# Nanobody variants against Squamosa promoter-binding protein 15

A phenylalanine on a helix marks this site on the target, Squamosa promoter-binding protein 15. Around its ring lie charged side chains, a neighbouring strand and a loop bearing methionine and proline. All structures here are computed models, and the binding outcomes are predictions drawn from them, not measurements.

Target sequence: MSWVANVMISVDAADSATVETLSEWLRTDAPRRARPDVHGVGFLKLLTSPESNQWGGWKHPECEVWAGALNHADLDALKQRVFEMPWREPNQVQLLVMDQEEGFFRMWMIRGGELRQFAPLQPNEEDEGFYLG

Starting nanobody: ELQLVESGGGLVQAGGSLTVSCAASGFTFGITTMGWSRQAPGKERELVAAIDDDGKPNYADTVKGRFTISRDNAKNTLYLQMNSLKPEDTAMYYCAAVRRRLEGDDVVFRYYWGQGTQVTVSG

Co-folded model of the target and the binder:
Amino acid sequence: MSWVANVMISVDAADSATVETLSEWLRTDAPRRARPDVHGVGFLKLLTSPESNQWGGWKHPECEVWAGALNHADLDALKQRVFEMPWREPNQVQLLVMDQEEGFFRMWMIRGGELRQFAPLQPNEEDEGFYLG
Amino acid sequence: ELQLVESGGGLVQAGGSLTVSCAASGFTFGITTMGWSRQAPGKERELVAAIDDDGKPNYADTVKGRFTISRDNAKNTLYLQMNSLKPEDTAMYYCAAVRRRLEGDDVVFRYYWGQGTQVTVSG
Repeated sequence: MSWVANVMISVDAADSATVETLSEWLRTDAPRRARPDVHGVGFLKLLTSPESNQWGGWKHPECEVWAGALNHADLDALKQRVFEMPWREPNQVQLLVMDQEEGFFRMWMIRGGELRQFAPLQPNEEDEGFYLG
Repeated sequence: ELQLVESGGGLVQAGGSLTVSCAASGFTFGITTMGWSRQAPGKERELVAAIDDDGKPNYADTVKGRFTISRDNAKNTLYLQMNSLKPEDTAMYYCAAVRRRLEGDDVVFRYYWGQGTQVTVSG
């Protein structure tokens, strides 16, 4: 049923070409969920370009954010591919994925030679104020 | 069980060439993404090349154009042909296999490595 995943990736600026390679793989080779014989799910677009009014500093940013909406993406294949890329700065890779069926972002990072999901510190849900404004 | 055994390292002059290889066993090689990492003394291990099950390679910028990764699925063997070697390529080179694991309710991707083979480039 799910057809769309919103994806963001933050990387060191030195890894811009690596993201371009990842984006091309997404466009041409990435497998589709439930139809792995059909390839291509979308691509990533740089959001933090120095040529854009989004940058609020006076020098080039040291990190870049790329994003896209992926159609029918096999999300395990995406995570594996991100892990396999030859990042210059793997510790700066932050992959955020919102599967349309879940409706919230999950984050993966490369730490200790592994790609793992990271969650914010869990609030104490037994605290009566946790869910109240 | 899972074994990755590297060979072919040695001493080579700058500008020279060397091929290292990795014999793999204990897993389904043909469907596994494989790679080469290296670690120089006092530095962190870095991935220099990876090759997926379709044979499509990716290279770190520092070796692109000089190194070629390849695989022979019939022999369960991974190769790295290194040309135009520089002293900064001196490192222990490790064969790596990507593995998917469940740890609790998380899916984790990690590399398994062999013991490595030393490449030393003099000059």

Numbering runs sequentially along each chain and follows no antibody scheme. Each round applies one or two swaps to the parent sequence, meaning the best design so far.

## Round 1: Arg110Trp and Tyr111Ser

Assuming the binder acquires Arg110Trp and Tyr111Ser, the complex is predicted to be far less stable. In the parent's CDR3, Arg110 forms a salt bridge with target Glu114, and Tyr111 rests against target Phe83. The variant cannot be placed reliably, so its contacts are unknown. Losing aromatic cover over Phe83 is a plausible cost, but the two swaps are not separated.

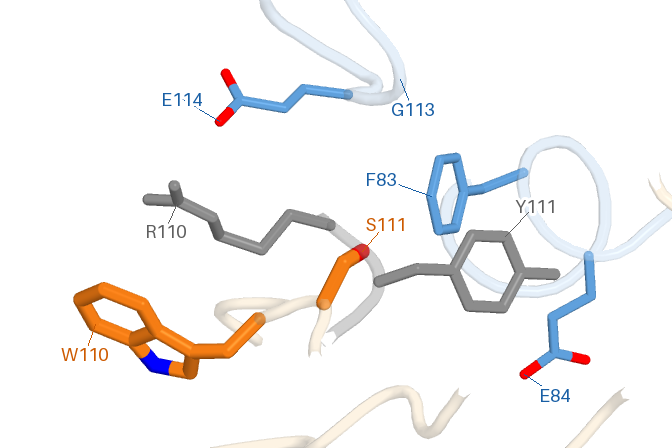
Arg110Trp and Tyr111Ser laid onto the parent's pose, with old side chains gray, new ones orange and target Phe83, Glu84 and Glu114 blue. Throughout, dashed lines are the polar contacts of just the one model drawn; the description keeps to bonds found in a majority of the models.

## Round 2: Arg100Lys and Tyr111Leu

With Arg100Lys and Tyr111Leu applied, predicted binding is reduced. Both lie in CDR3, where Arg100 pairs with target Asp76 and Tyr111 meets target Phe83. Lysine keeps the charge and leucine is hydrophobic, yet no dependable model of the complex emerges. Side-chain shape may matter at either position.

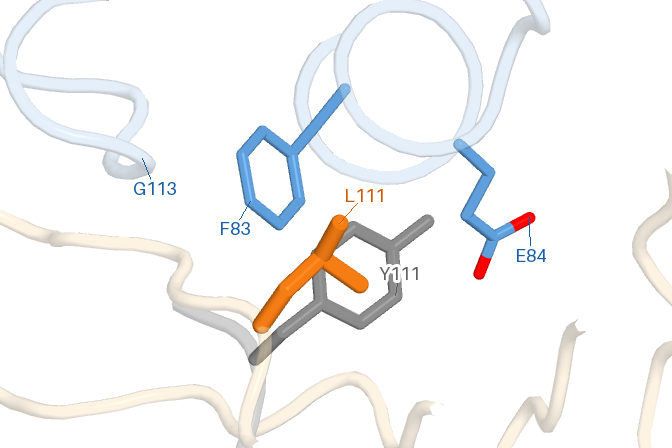
Tyr111Leu beside target Phe83, Glu84 and Gly113.

## Round 3: Arg110Ser

Arg110Ser on the binder sends computed binding far above that of the parent sequence. Serine still touches target Glu114 but gives up the salt bridge. Binder Arg101, also in CDR3, now pairs with that glutamate, despite coming close to the like charge of target Arg116. A small residue at 110 may leave the loop room to settle more favorably. This variant becomes the parent sequence.

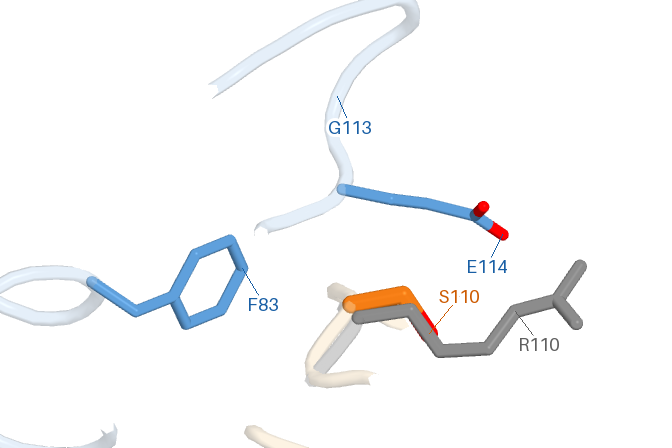
Arg110Ser with target Phe83, Gly113 and Glu114.

## Round 4: Asp52Leu

In the Asp52Leu variant, the modelled bond with the target is weaker than in the parent sequence. Asp52 in CDR2 forms a salt bridge with target Arg81, whereas leucine only leans against target Arg81 and Glu84. Nonpolar contact seems a poor substitute for charge pairing on this side of the helix.

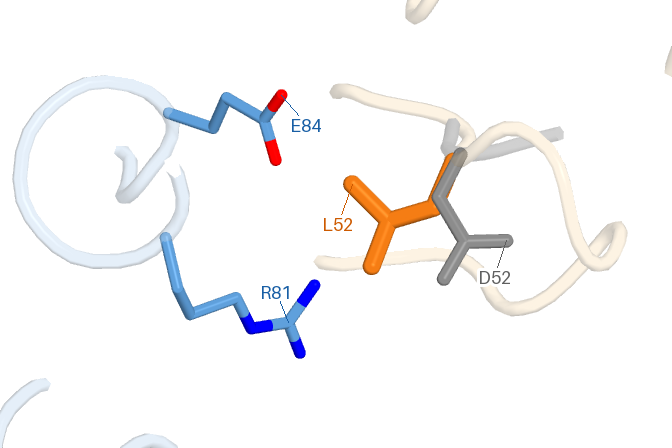
Asp52Leu next to target Arg81 and Glu84.

## Round 5: Lys56Arg

If the binder takes on Lys56Arg, the complex is expected to be about as stable as before. Either side chain reaches from CDR2 to touch target Asp29 and form a salt bridge, which suggests that either positive group serves. The parent sequence keeps lysine.

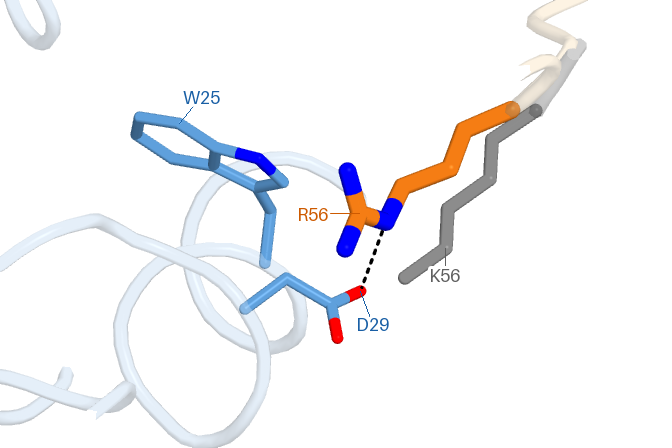
Lys56Arg with target Trp25 and Asp29.

## Round 6: Asp52Ser and Phe109Arg

With Asp52Ser and Phe109Arg in place, binding is predicted to be greatly reduced. In the parent, Asp52 pairs with target Arg81, while Phe109 in CDR3 nestles among target Lys79, Gln80, Phe83 and Leu115. The variant has no trustworthy placement. Removing a charge pair and putting a positive group into a largely nonpolar niche beside a lysine could both contribute.

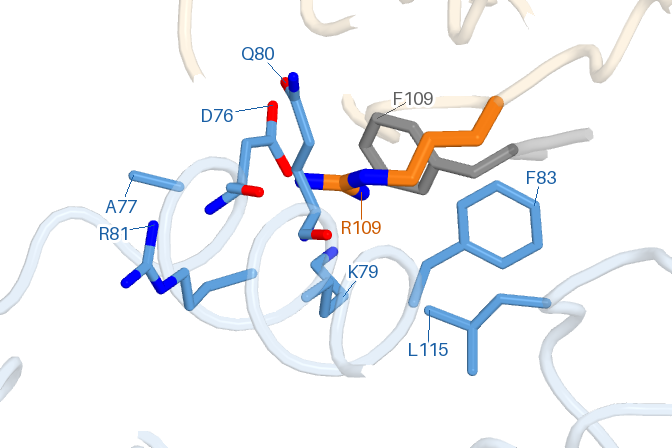
Phe109Arg laid onto the parent's pose among target Lys79, Gln80, Phe83 and Leu115.

## Round 7: Tyr59Ile

Tyr59Ile on the binder leaves predicted binding roughly level with the parent sequence. Both residues only graze target Pro86, so this CDR2 position probably contributes little to the interface. The swap is not carried forward.

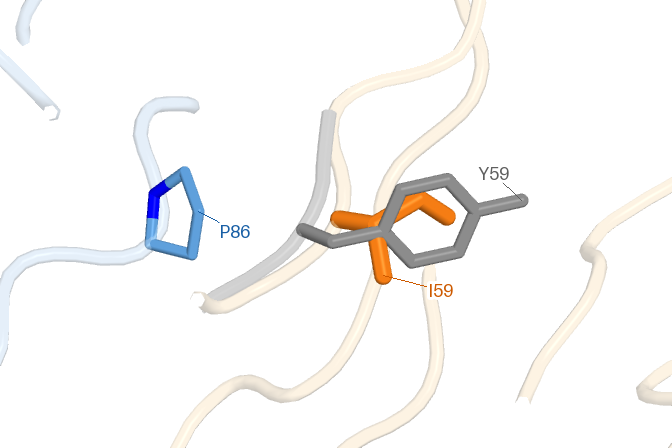
Tyr59Ile near target Pro86.

## Round 8: Tyr111Ile

In the Tyr111Ile variant, the computed hold on the target is weaker than the parent's. Isoleucine still contacts target Phe83, but the salt bridge between binder Asp52 and target Arg81 disappears. A smaller, branched side chain may seat the nanobody differently from a flat ring, with effects that reach CDR2.

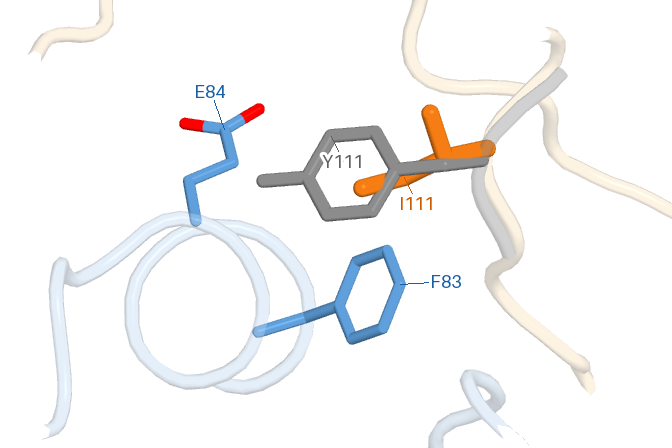
Tyr111Ile alongside target Phe83 and Glu84.

## Round 9: Phe109Ile

Assuming the binder acquires Phe109Ile, the modelled complex is far less stable. Phe109 fills the space between the target's helix and strand, and its backbone hydrogen-bonds to the backbone of target Leu115. The isoleucine variant yields no reliable arrangement to inspect. Because this swap comes alone, it suggests that hydrophobicity is not enough here and that the ring's size and shape matter.

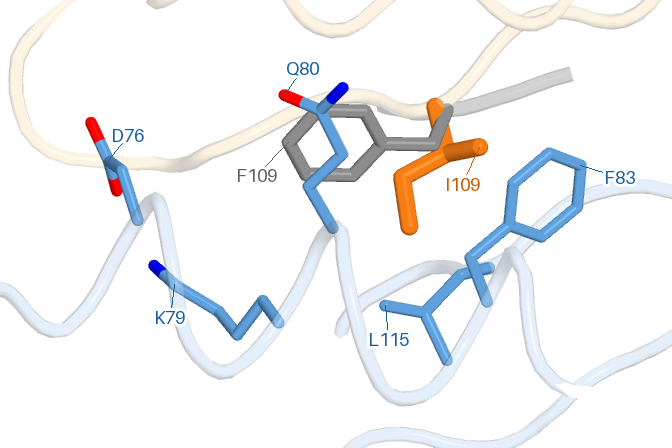
Phe109Ile laid onto the parent's pose, with target Lys79, Gln80, Phe83 and Leu115.

## Round 10: Tyr111Trp

With Tyr111Trp applied, binding is expected to be enhanced. Tryptophan keeps the contact with target Phe83 and extends it to target Glu84. A broad aromatic face appears to suit this part of the helix, consistent with the poorer predictions for variants carrying isoleucine, leucine or serine here. Trp111 joins Ser110 in the parent sequence.

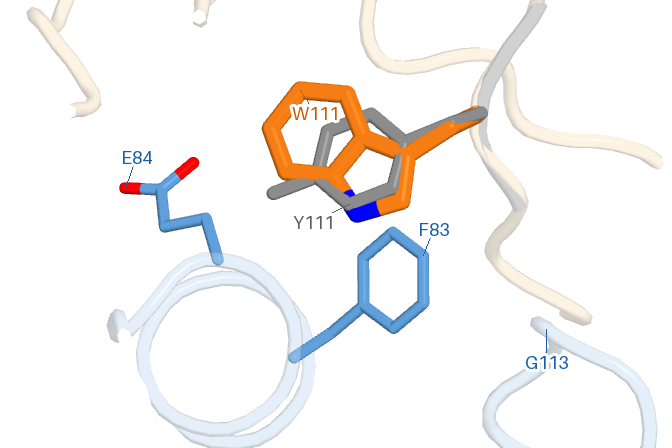
Tyr111Trp with target Phe83, Glu84 and Gly113.

## Round 11: Ile31Lys and Val107Thr

Ile31Lys and Val107Thr on the binder move predicted binding up from the parent sequence. Position 31 in CDR1 makes no lasting target contact with either residue. In CDR3, Val107 merely brushes target Asp76 and Leu115, whereas threonine sits against Asp76, hydrogen-bonds to it and makes a backbone hydrogen bond to target Lys79. Binder Thr33 also gains a hydrogen bond to target Gln80, and binder Asp106 settles against target Gln117.

Threonine offers a hydroxyl in nearly the shape of valine, which plausibly suits an acidic neighbour, although neither swap is tested alone. Both are carried forward.

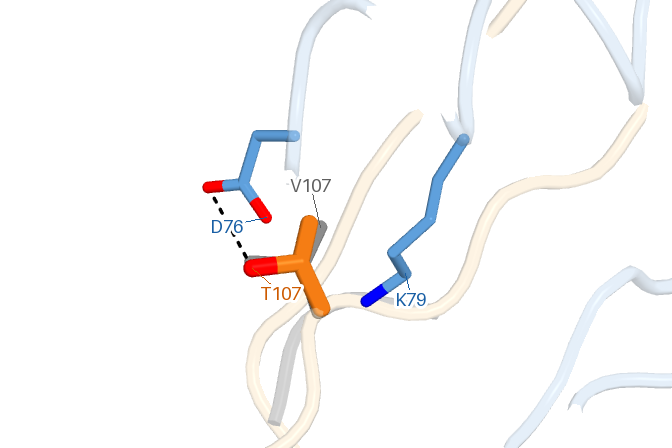
Val107Thr beside target Asp76 and Lys79.

## Round 12: Asn58His

In the Asn58His variant, the bond with the target is predicted to be weaker than in the parent sequence. Both CDR2 residues lie against target Met85 and Pro86, and histidine adds a hydrogen bond to the backbone of target Glu84. The contacts do not explain the decline.

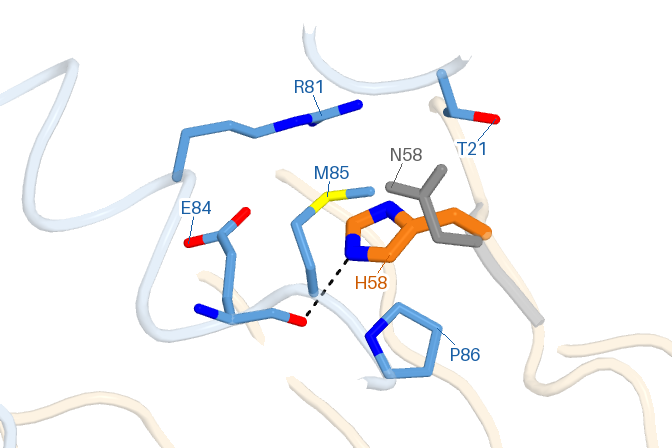
Asn58His with target Glu84, Met85 and Pro86.

## Round 13: Lys56Pro and Arg101Leu

Should the binder acquire Lys56Pro and Arg101Leu, the complex is expected to be far less stable. Lys56 loses its salt bridge with target Asp29, which proline scarcely reaches. Arg101 loses its bridge with target Glu114, and leucine finds no consistent partner. Binder Thr107 also loses its packing with target Asp76 and its backbone bond to target Lys79, while binder Asp52 approaches the like charge of target Glu84. Together these costs seem to outweigh any relief from removing a positive charge near target Arg116.

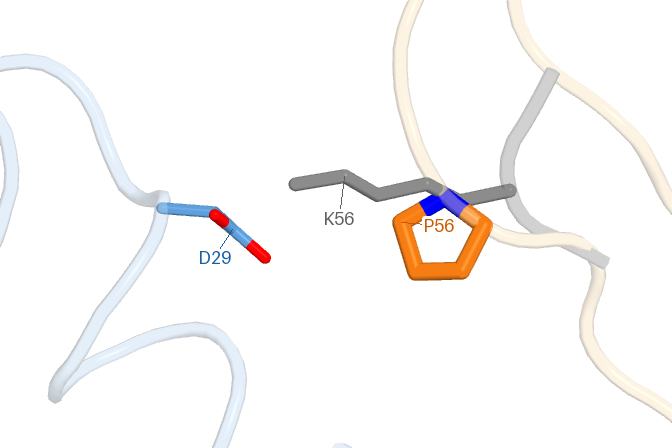
Lys56Pro near target Asp29.

## Round 14: Lys56Tyr and Asn58Pro

With Lys56Tyr and Asn58Pro applied, computed binding is reduced. Tyrosine trades the salt bridge with target Asp29 for glancing contact with target Trp25, Asp29 and Arg81. Pro58 stays against target Met85 and Pro86, but binder Thr107 no longer nestles against target Asp76. The missing charge is one likely cost, and proline's constraint on the CDR2 backbone may be another.

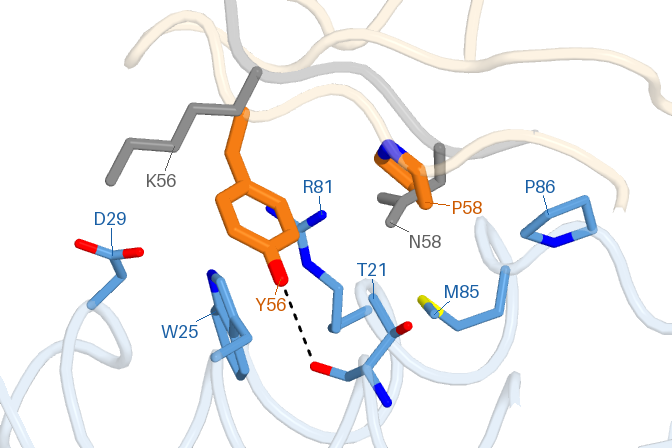
Lys56Tyr and Asn58Pro with target Trp25, Asp29, Arg81, Met85 and Pro86.

## Round 15: Ser110Arg

Ser110Arg on the binder brings modelled binding down from the parent sequence. The restored arginine touches target Glu114, as serine does, without forming a salt bridge. Binder Thr33 loses its hydrogen bond to target Gln80, and binder Thr107 its packing with target Asp76. As round 3 also suggests, a long side chain here may disturb the fit elsewhere.

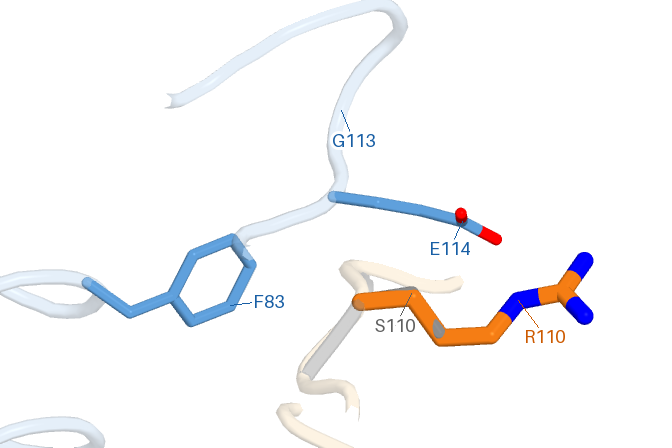
Ser110Arg beside target Phe83, Gly113 and Glu114.

## Round 16: Val98Leu

In the Val98Leu variant, the predicted bond with the target is about as strong as in the parent sequence. Both side chains contact target Gln80 and Phe83 from the base of CDR3, so the extra carbon appears to fit without adding much. Valine stays.

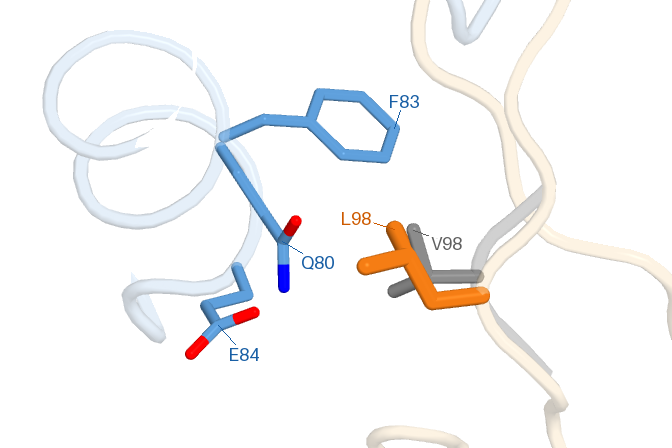
Val98Leu with target Gln80, Phe83 and Glu84.

## The best design

The best design of the series is the round 11 variant, which carries Ile31Lys, Val107Thr, Arg110Ser and Tyr111Trp. It is predicted to bind far better than the start, and its interface is modelled with confidence.

Final sequence: ELQLVESGGGLVQAGGSLTVSCAASGFTFGKTTMGWSRQAPGKERELVAAIDDDGKPNYADTVKGRFTISRDNAKNTLYLQMNSLKPEDTAMYYCAAVRRRLEGDDTVFSWYWGQGTQVTVSG

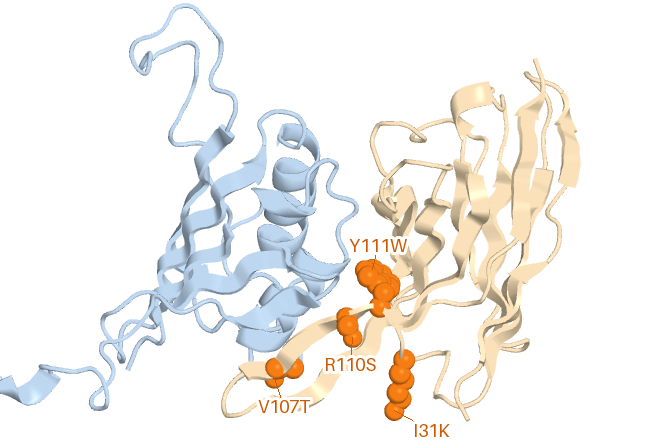
The whole final complex, with the target pale blue, the binder pale orange and side chains that differ from the start as orange spheres.

## What this target wants from a binder

The predictions favor aromatic CDR3 side chains around target Phe83: phenylalanine at binder position 109, between helix and strand, and tryptophan at 111. Between them, at 110, a small serine is preferred to arginine. Either valine or leucine serves at binder position 98.

Around that core, the favored design matches charges. Binder Asp52 pairs with target Arg81, lysine or arginine at binder position 56 with target Asp29, and binder Arg100 and Arg101 with target Asp76 and Glu114, respectively. Binder Thr107 supplies a hydrogen bond to target Asp76, though the evidence for positions 100, 101 and 107 comes only from paired swaps. Asparagine remains the preferred residue at binder position 58, against the target's Met85 and Pro86.

The models argue against non-aromatic residues at binder positions 109 and 111, bulk at 110, and removing the charge at 52 or 56. They also favor judging the interface as a whole, since giving up one residue's salt bridge can improve predicted binding, and a swap that adds a hydrogen bond can still weaken it.